Q: The target is a bacterial alpha-L-fucosidase: MTWKSAKQCIDLLINHVCCNGNLLMNVGPNARGQFDARAMQRLDDFGRWMSANSRSIYGCGPAPEEFPVPRDCRYTWNPETRRLYLHIMNWPFKHIHLYKLAGKLKYAQFLHDGSEVLLRESASEIHEGLNSKSPAGAATLDFPVVKPDVEVPVVELFLK

The starting binder is an 86-residue minibinder: GYNENLLKAGPFEGLGPQPFFVLYRVPPKKNAKEIRKRIEKEVRKEFKKYREELKKIDLDDEEAVDEAFERLEKRVNEVINKILSS

Co-folded model of the target and the binder:
């Protein structure tokens, strides 16, 4: 069986953009040109993701090497707009640390609904009295407990 | 980054819109528009070859169908890379 789920198609798309590769993907009917209910659902789900998140795919490629990729995430990068896109493959507990990005970001938002994602930068080397820590050199994204209702949430990061 | 970097391979014989996605990157160059048009033209030729191959095989033979798609994928990738390297 050569069928892929919508999630598998999205993952494949993101992975190719990260590696600057070419992609040919069948997201629709079988070789006989037939759609079944599962194929229609996959096309709808994929299209919905693209309608909200295509900005993280079109015009994008590999991120600058100096920015380590967080665990279970992927970066794509648009050099024309200076936008870095964080694709979250597994929803994190509370936050993600973006190493080497402290002082380099001016804003963060989800693509699916445009809502702001709270950015905080690492404190100085002095952490006394702090309730939570942000690693030195990192910009930290704070997330809601509940994963957004989207297959792969994407955060648009605005570089200075 | 616009939709022009994702080719739509039209549906086969009345299949809904956009059953295939082709993604590629054209570096910023003076002739980027012409490169995109040439890629689209040459990739569509490869899809025509693929459709002709499908007419010659038993569509219930899943291995043969998979191999035809793999050949299409290889040819599309080669055509795009050749144009981008020229």
């Amino acid at each position: 069986m050569t069928w892929k789920s919508a999630k598998q198609c999205i993952d494949l798309l993101i992975n190719h953009v990260c590696c600057n590769g070419n992609l040919l993907m069948n997201v629709g009917p079988n070789a006989r040109g037939q759609f079944d209910a599962r194929a229609m659902q996959r096309l709808d789900d994929f299209g919905r993701w693209m309608s909200a998140n295509s900005r993280s795919i079109y015009g994008c490629g590999p991120a600058p090497e100096e920015f380590p990729v967080p665990r279970d995430c992927r970066y794509t990068w648009n050099p024309e707009t200076r936008r870095l896109y964080l694709h979250i493959m597994n929803w994190p507990f509370k936050h993600i640390h973006l190493y080497k990005l402290a002082g380099k970001l001016k804003y963060a938002q989800f693509l699916h609904d445009g809502s702001e994602v709270l950015l905080r930068e690492s404190a100085s080397e002095i952490h006394e009295g702090l309730n939570s820590k942000s690693p030195a050199g990192a910009a930290t994204l704070d997330f809601p407990v509940v994963k957004p209702d989207v297959e792969v949430p994407v955060v648009e990061l605005f570089l200075k | 980054g616009y939709n022009e970097n994702l080719l739509k391979a039209g549906p086969f014989e009345g299949l809904g819109p956009q059953p295939f996605f082709v993604l590629y990157r054209v570096p910023p160059k003076k002739n980027a528009k012409e490169i995109r048009k040439r890629i689209e033209k040459e990739v569509r030729k490869e899809f025509k070859k693929y459709r002709e191959e499908l007419k010659k095989i038993d569509l219930d033979d899943e291995e043969a169908v998979d191999e035809a798609f793999e050949r299409l994928e290889k040819r599309v990738n080669e055509v795009i890379n050749k144009i981008l390297s020229s």

Where do they meet?

A: The binder's second strand pairs with the target strand at Leu23 and Met25. Its helices cover target Leu24 and Asn22, and its first strand lies by target Tyr58. All structures and binding outcomes here are computed, with no affinity measurements behind them.

Q: What happens with asparagine 3 to tryptophan, asparagine 5 to tyrosine and aspartate 66 to asparagine?

A: This mutant is predicted to impair binding, so the start remains the baseline. The binder's two asparagines only graze target Tyr58 and Gly59, and its Asp66 has no steady partner. No reliable pose emerges; aromatic bulk may crowd the first strand, but no change is isolated.

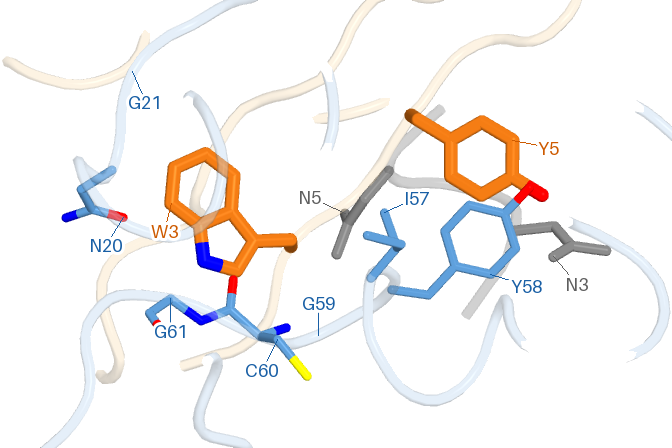
Binder Asn3 to Trp and Asn5 to Tyr, overlaid on the baseline pose near target Tyr58 and Gly59, with old side chains gray, new ones orange and target residues blue. Dashes in these pictures mark polar contacts in a single prediction; only those that persist from model to model count as bonds in the text.

Q: And glutamate 4 to histidine, lysine 8 to glutamate and proline 19 to threonine?

A: Together they are expected to enhance affinity, and become the baseline. Binder position 4, previously without steady contact, now packs against target Val17 and Asn20 and forms backbone hydrogen bonds with Gly59 and Cys60. Binder Thr19 keeps its backbone bonds while trading target Pro29 for Leu43; binder Glu8 stays unengaged. The pose shifts, losing a salt bridge to target Arg32. Better first-strand anchoring may help, though the changes share the credit.

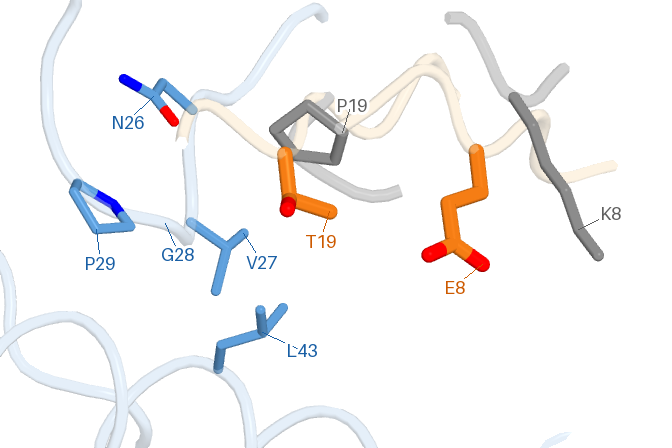
Binder Pro19 to Thr and Lys8 to Glu, with target Val27, Pro29 and Leu43.

Q: What about arginine 25 to glutamine, valine 65 to tyrosine and aspartate 66 to alanine?

A: The combination is computed to be unfavorable and is dropped. Binder Arg25 hydrogen-bonds to the backbone of target Asn20, while the two helix positions hardly reach the target. The mutant has no dependable pose. Glutamine may be too short, but the other changes could also matter.

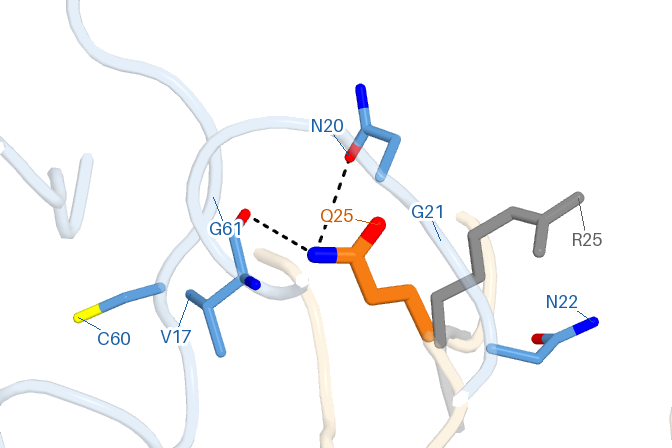
Binder Arg25 to Gln beside target Asn20 and Asn22.

Q: Leucine 23 to lysine?

A: This is expected to reduce affinity sharply, and the leucine stays. It sits on the binder's second strand against target Leu13, His16, Val17 and Leu23. With lysine, no pose is convincing, probably because burying a charge in this largely hydrophobic patch is costly.

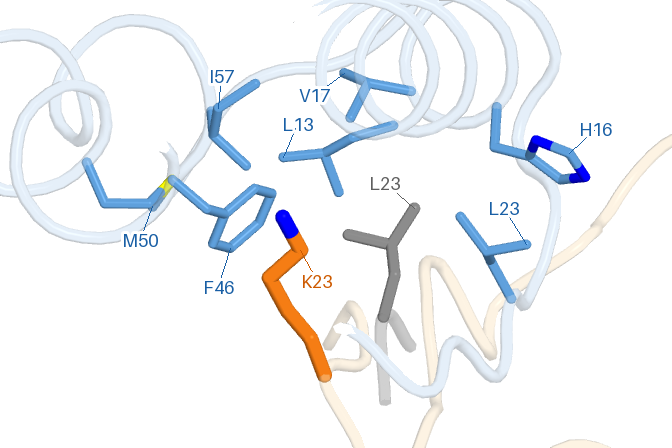
Binder Leu23 to Lys, overlaid on the baseline pose among target Leu13, His16, Val17 and Leu23.

Q: Tyrosine 2 to phenylalanine, histidine 4 to valine and threonine 19 to asparagine?

A: The mutant is expected to be a weaker binder, so the baseline stands. Binder Val4 keeps target Val17 and gains Ile57, but loses Asn20 and the bonds to Cys60. Binder Asn19 loses target Leu43, and position 2 remains peripheral. Either loss could contribute.

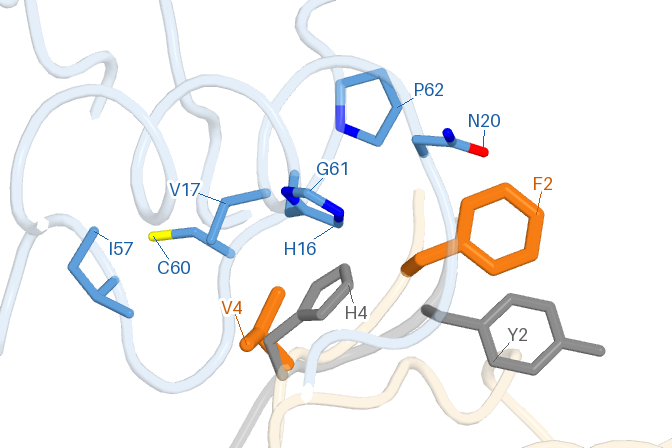
Binder His4 to Val and Tyr2 to Phe near target Val17, Asn20 and Cys60.

Q: Asparagine 77 to histidine?

A: This is predicted to improve binding greatly and joins the baseline. On the binder's second helix, asparagine only brushes target Asn22, whereas histidine packs against it. Binder Thr19 also gains a backbone hydrogen bond to target Asn26. The larger polar ring plausibly fills a gap and steadies the interface.

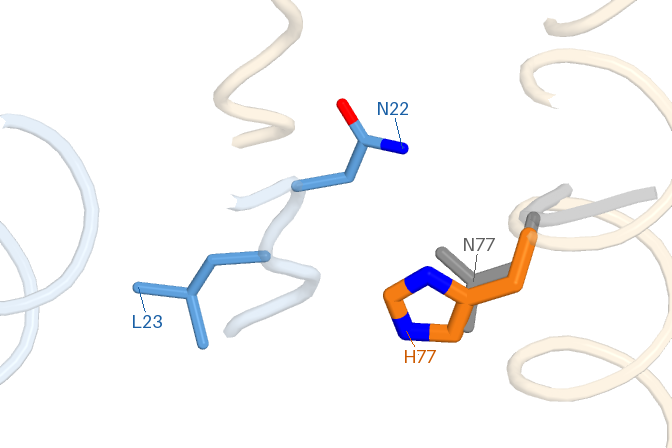
Binder Asn77 to His beside target Asn22.

Q: Asparagine 3 to glutamine?

A: It is computed to be favorable and is carried forward. This first-strand binder residue already rests on target Gly59; glutamine adds a hydrogen bond to that backbone and reaches target Pro79 and Glu80. The extra methylene seems to put the amide within range.

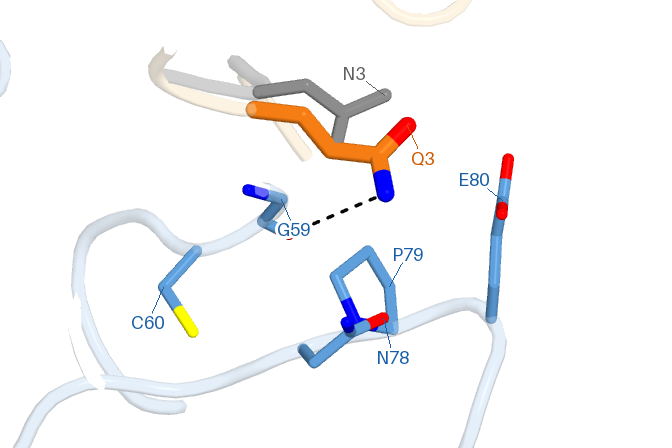
Binder Asn3 to Gln with target Gly59, Pro79 and Glu80.

Q: Glutamine 18 to isoleucine?

A: The change is predicted to impair binding severely and is discarded. In a binder loop, glutamine lies against target Asn26, Asn30 and Ala31. Isoleucine yields no trustworthy pose, perhaps because a branched, nonpolar side chain suits these mostly polar neighbors poorly.

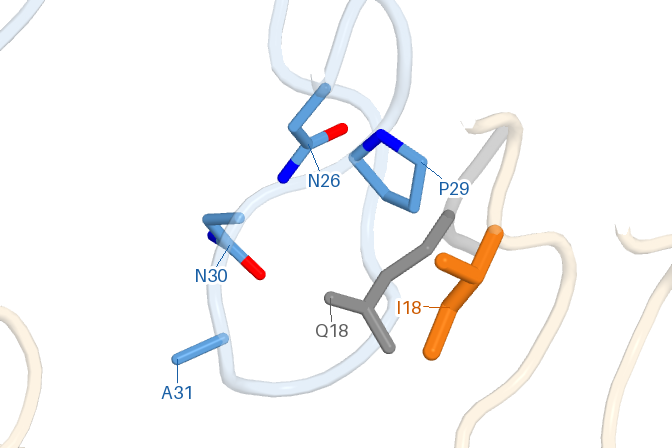
Binder Gln18 to Ile near target Asn26, Asn30 and Ala31.

Q: Phenylalanine 20 to tryptophan, leucine 59 to phenylalanine and glutamate 73 to glycine?

A: This mutant is expected to be a much weaker binder and is set aside. Binder Phe20 and Glu73 both cover target Leu24, and binder Leu59 leans on target Arg32. The pose becomes uncertain. Crowding by larger rings or a helix loosened by glycine could be responsible.

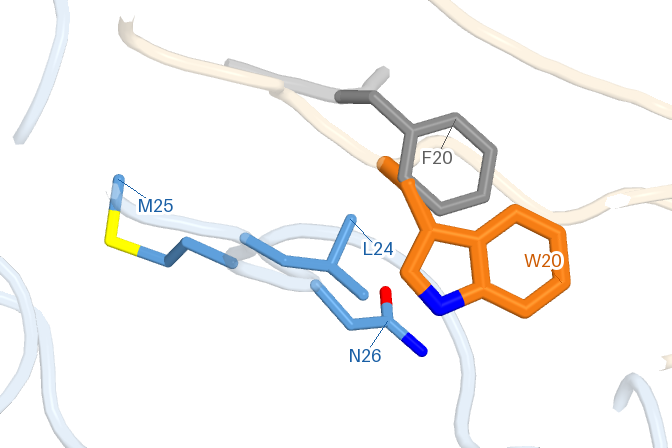
Binder Phe20 to Trp by target Leu24 and Asn26.

Q: Phenylalanine 20 to tyrosine, alone?

A: It is expected to reduce affinity, so phenylalanine remains. The ring still packs on target Leu24 and Asn26, but binder Thr19 loses its bond to Asn26 and binder Phe21 its packing on target Met25. Despite new contacts elsewhere, the hydroxyl may disturb the strand's fit.

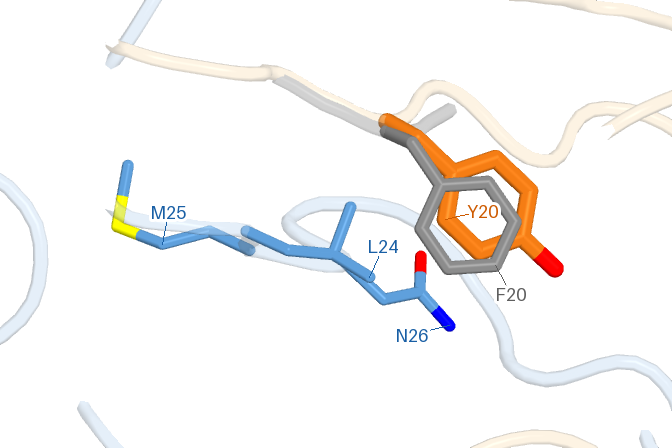
Binder Phe20 to Tyr by target Leu24, Met25 and Asn26.

Q: Glycine 1 to methionine?

A: This is computed to be strongly unfavorable and is not kept. The binder's terminal glycine just grazes target Pro79, and methionine finds no stable partner. Binder Gln3 loses target Glu80, and binder Leu6 loses target Met50 and its bond to Tyr58. The first strand may be loosened, though the contacts do not show why.

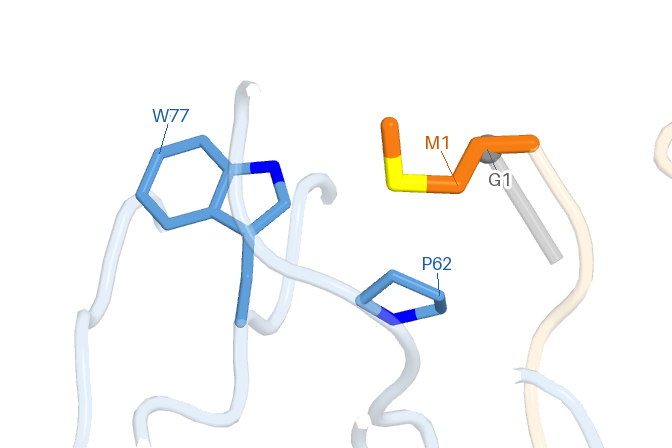
Binder Gly1 to Met with target Pro62 and Trp77.

Q: Phenylalanine 21 to methionine?

A: Binding is predicted to be greatly impaired, and the baseline holds. On the binder's second strand, phenylalanine packs against target Met25, Val27, Leu43 and Phe46. Methionine keeps the backbone pairing but packs only against Val27 and Phe46, suggesting that this pocket needs the ring's shape.

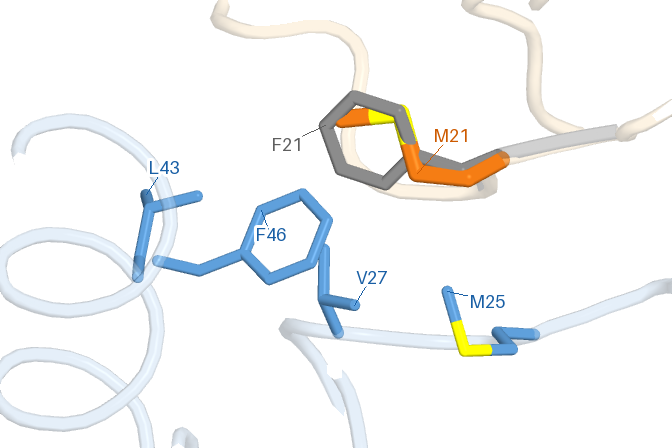
Binder Phe21 to Met among target Met25, Val27, Leu43 and Phe46.

Q: Glutamine 18 to asparagine?

A: Affinity is expected to be much reduced, so glutamine stays. The shorter residue gives up target Asn30 and Ala31 and forms backbone bonds with target Asn26 and Gly28. The pose shifts, making new contacts but separating binder Gln3 from target Gly59. Given isoleucine's result, both length and polarity seem to matter.

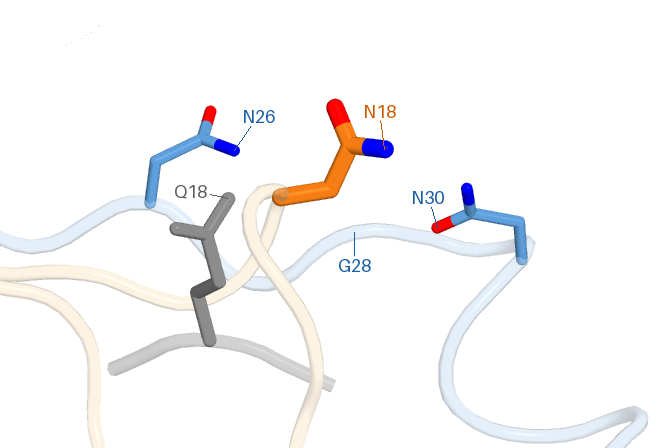
Binder Gln18 to Asn near target Asn26, Gly28 and Asn30, with the old binder overlaid on the new pose.

Q: Phenylalanine 21 to tryptophan?

A: This is computed to be highly unfavorable and is left out. The phenyl ring's fit against target Met25, Val27, Leu43 and Phe46 gives way to no reliable pose. Tryptophan probably overfills the pocket that methionine fills incompletely.

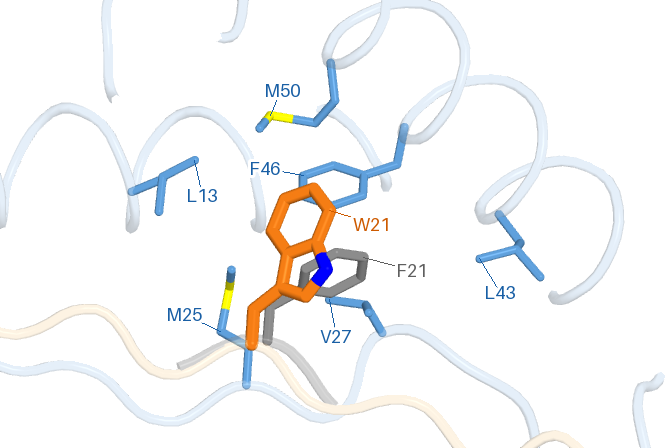
Binder Phe21 to Trp among target Met25, Val27, Leu43 and Phe46.

Q: Glutamate 73 to proline?

A: The mutant is expected to be a far weaker binder, leaving the baseline unchanged. Glutamate packs on target Leu24 from the binder's second helix. Proline, which cannot donate a backbone hydrogen bond, likely distorts that helix, and no credible pose remains.

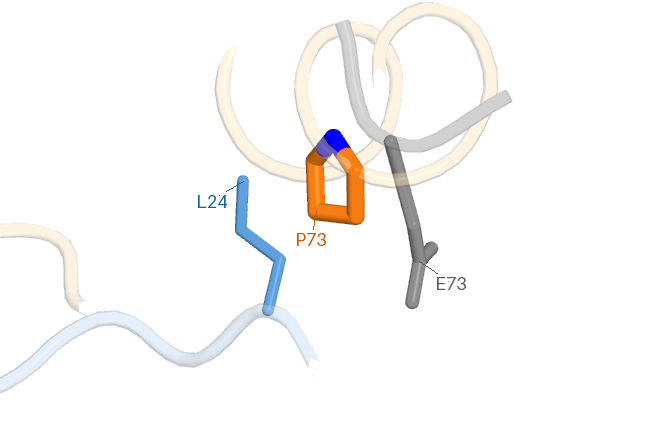
Binder Glu73 to Pro beside target Leu24.

Q: Arginine 25 to phenylalanine?

A: It is predicted to impair binding markedly and is rejected. From the binder's second strand, arginine hydrogen-bonds to target Asn22 and the backbone of Asn20. Phenylalanine cannot supply those bonds, which may explain why its pose is unresolved.

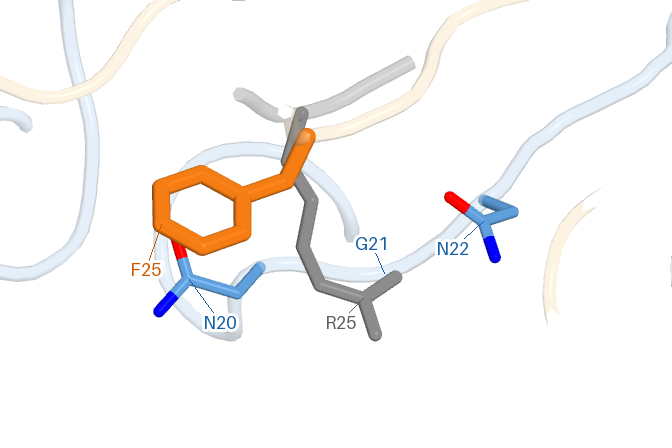
Binder Arg25 to Phe near target Asn20 and Asn22.

Q: Which design is best overall?

A: The baseline carrying Gln3, His4, Glu8, Thr19 and His77 is expected to be a much stronger binder than the start, with a confidently predicted interface. Its sequence is: GYQHNLLEAGPFEGLGPQTFFVLYRVPPKKNAKEIRKRIEKEVRKEFKKYREELKKIDLDDEEAVDEAFERLEKRVHEVINKILSS

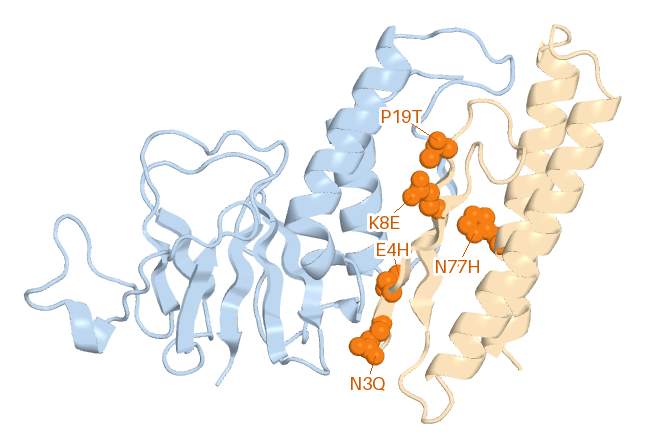
The final complex, with the target pale blue, the binder pale orange and side chains differing from the start as orange spheres.

Q: What does this target want from a binder?

A: The predictions favor a strand paired with target Leu23 and Met25, with closely fitted hydrophobic side chains: binder Phe20 over target Leu24, binder Phe21 by target Val27, Leu43 and Phe46, and binder Leu23 by target Leu13 and Val17.

Around that core, they favor polar side chains with enough reach: binder Gln3 at target Gly59, binder Gln18 at target Asn30, and binder Arg25 and His77 around target Asn20 and Asn22. Binder His4 appears to anchor the first strand at target Cys60, though it is never tested alone.

They disfavor a charge at binder position 23, replacing the phenylalanines at 20 and 21, shorter or nonpolar residues at 18, an aromatic at 25, methionine at 1 and proline at 73 in the helix covering target Leu24.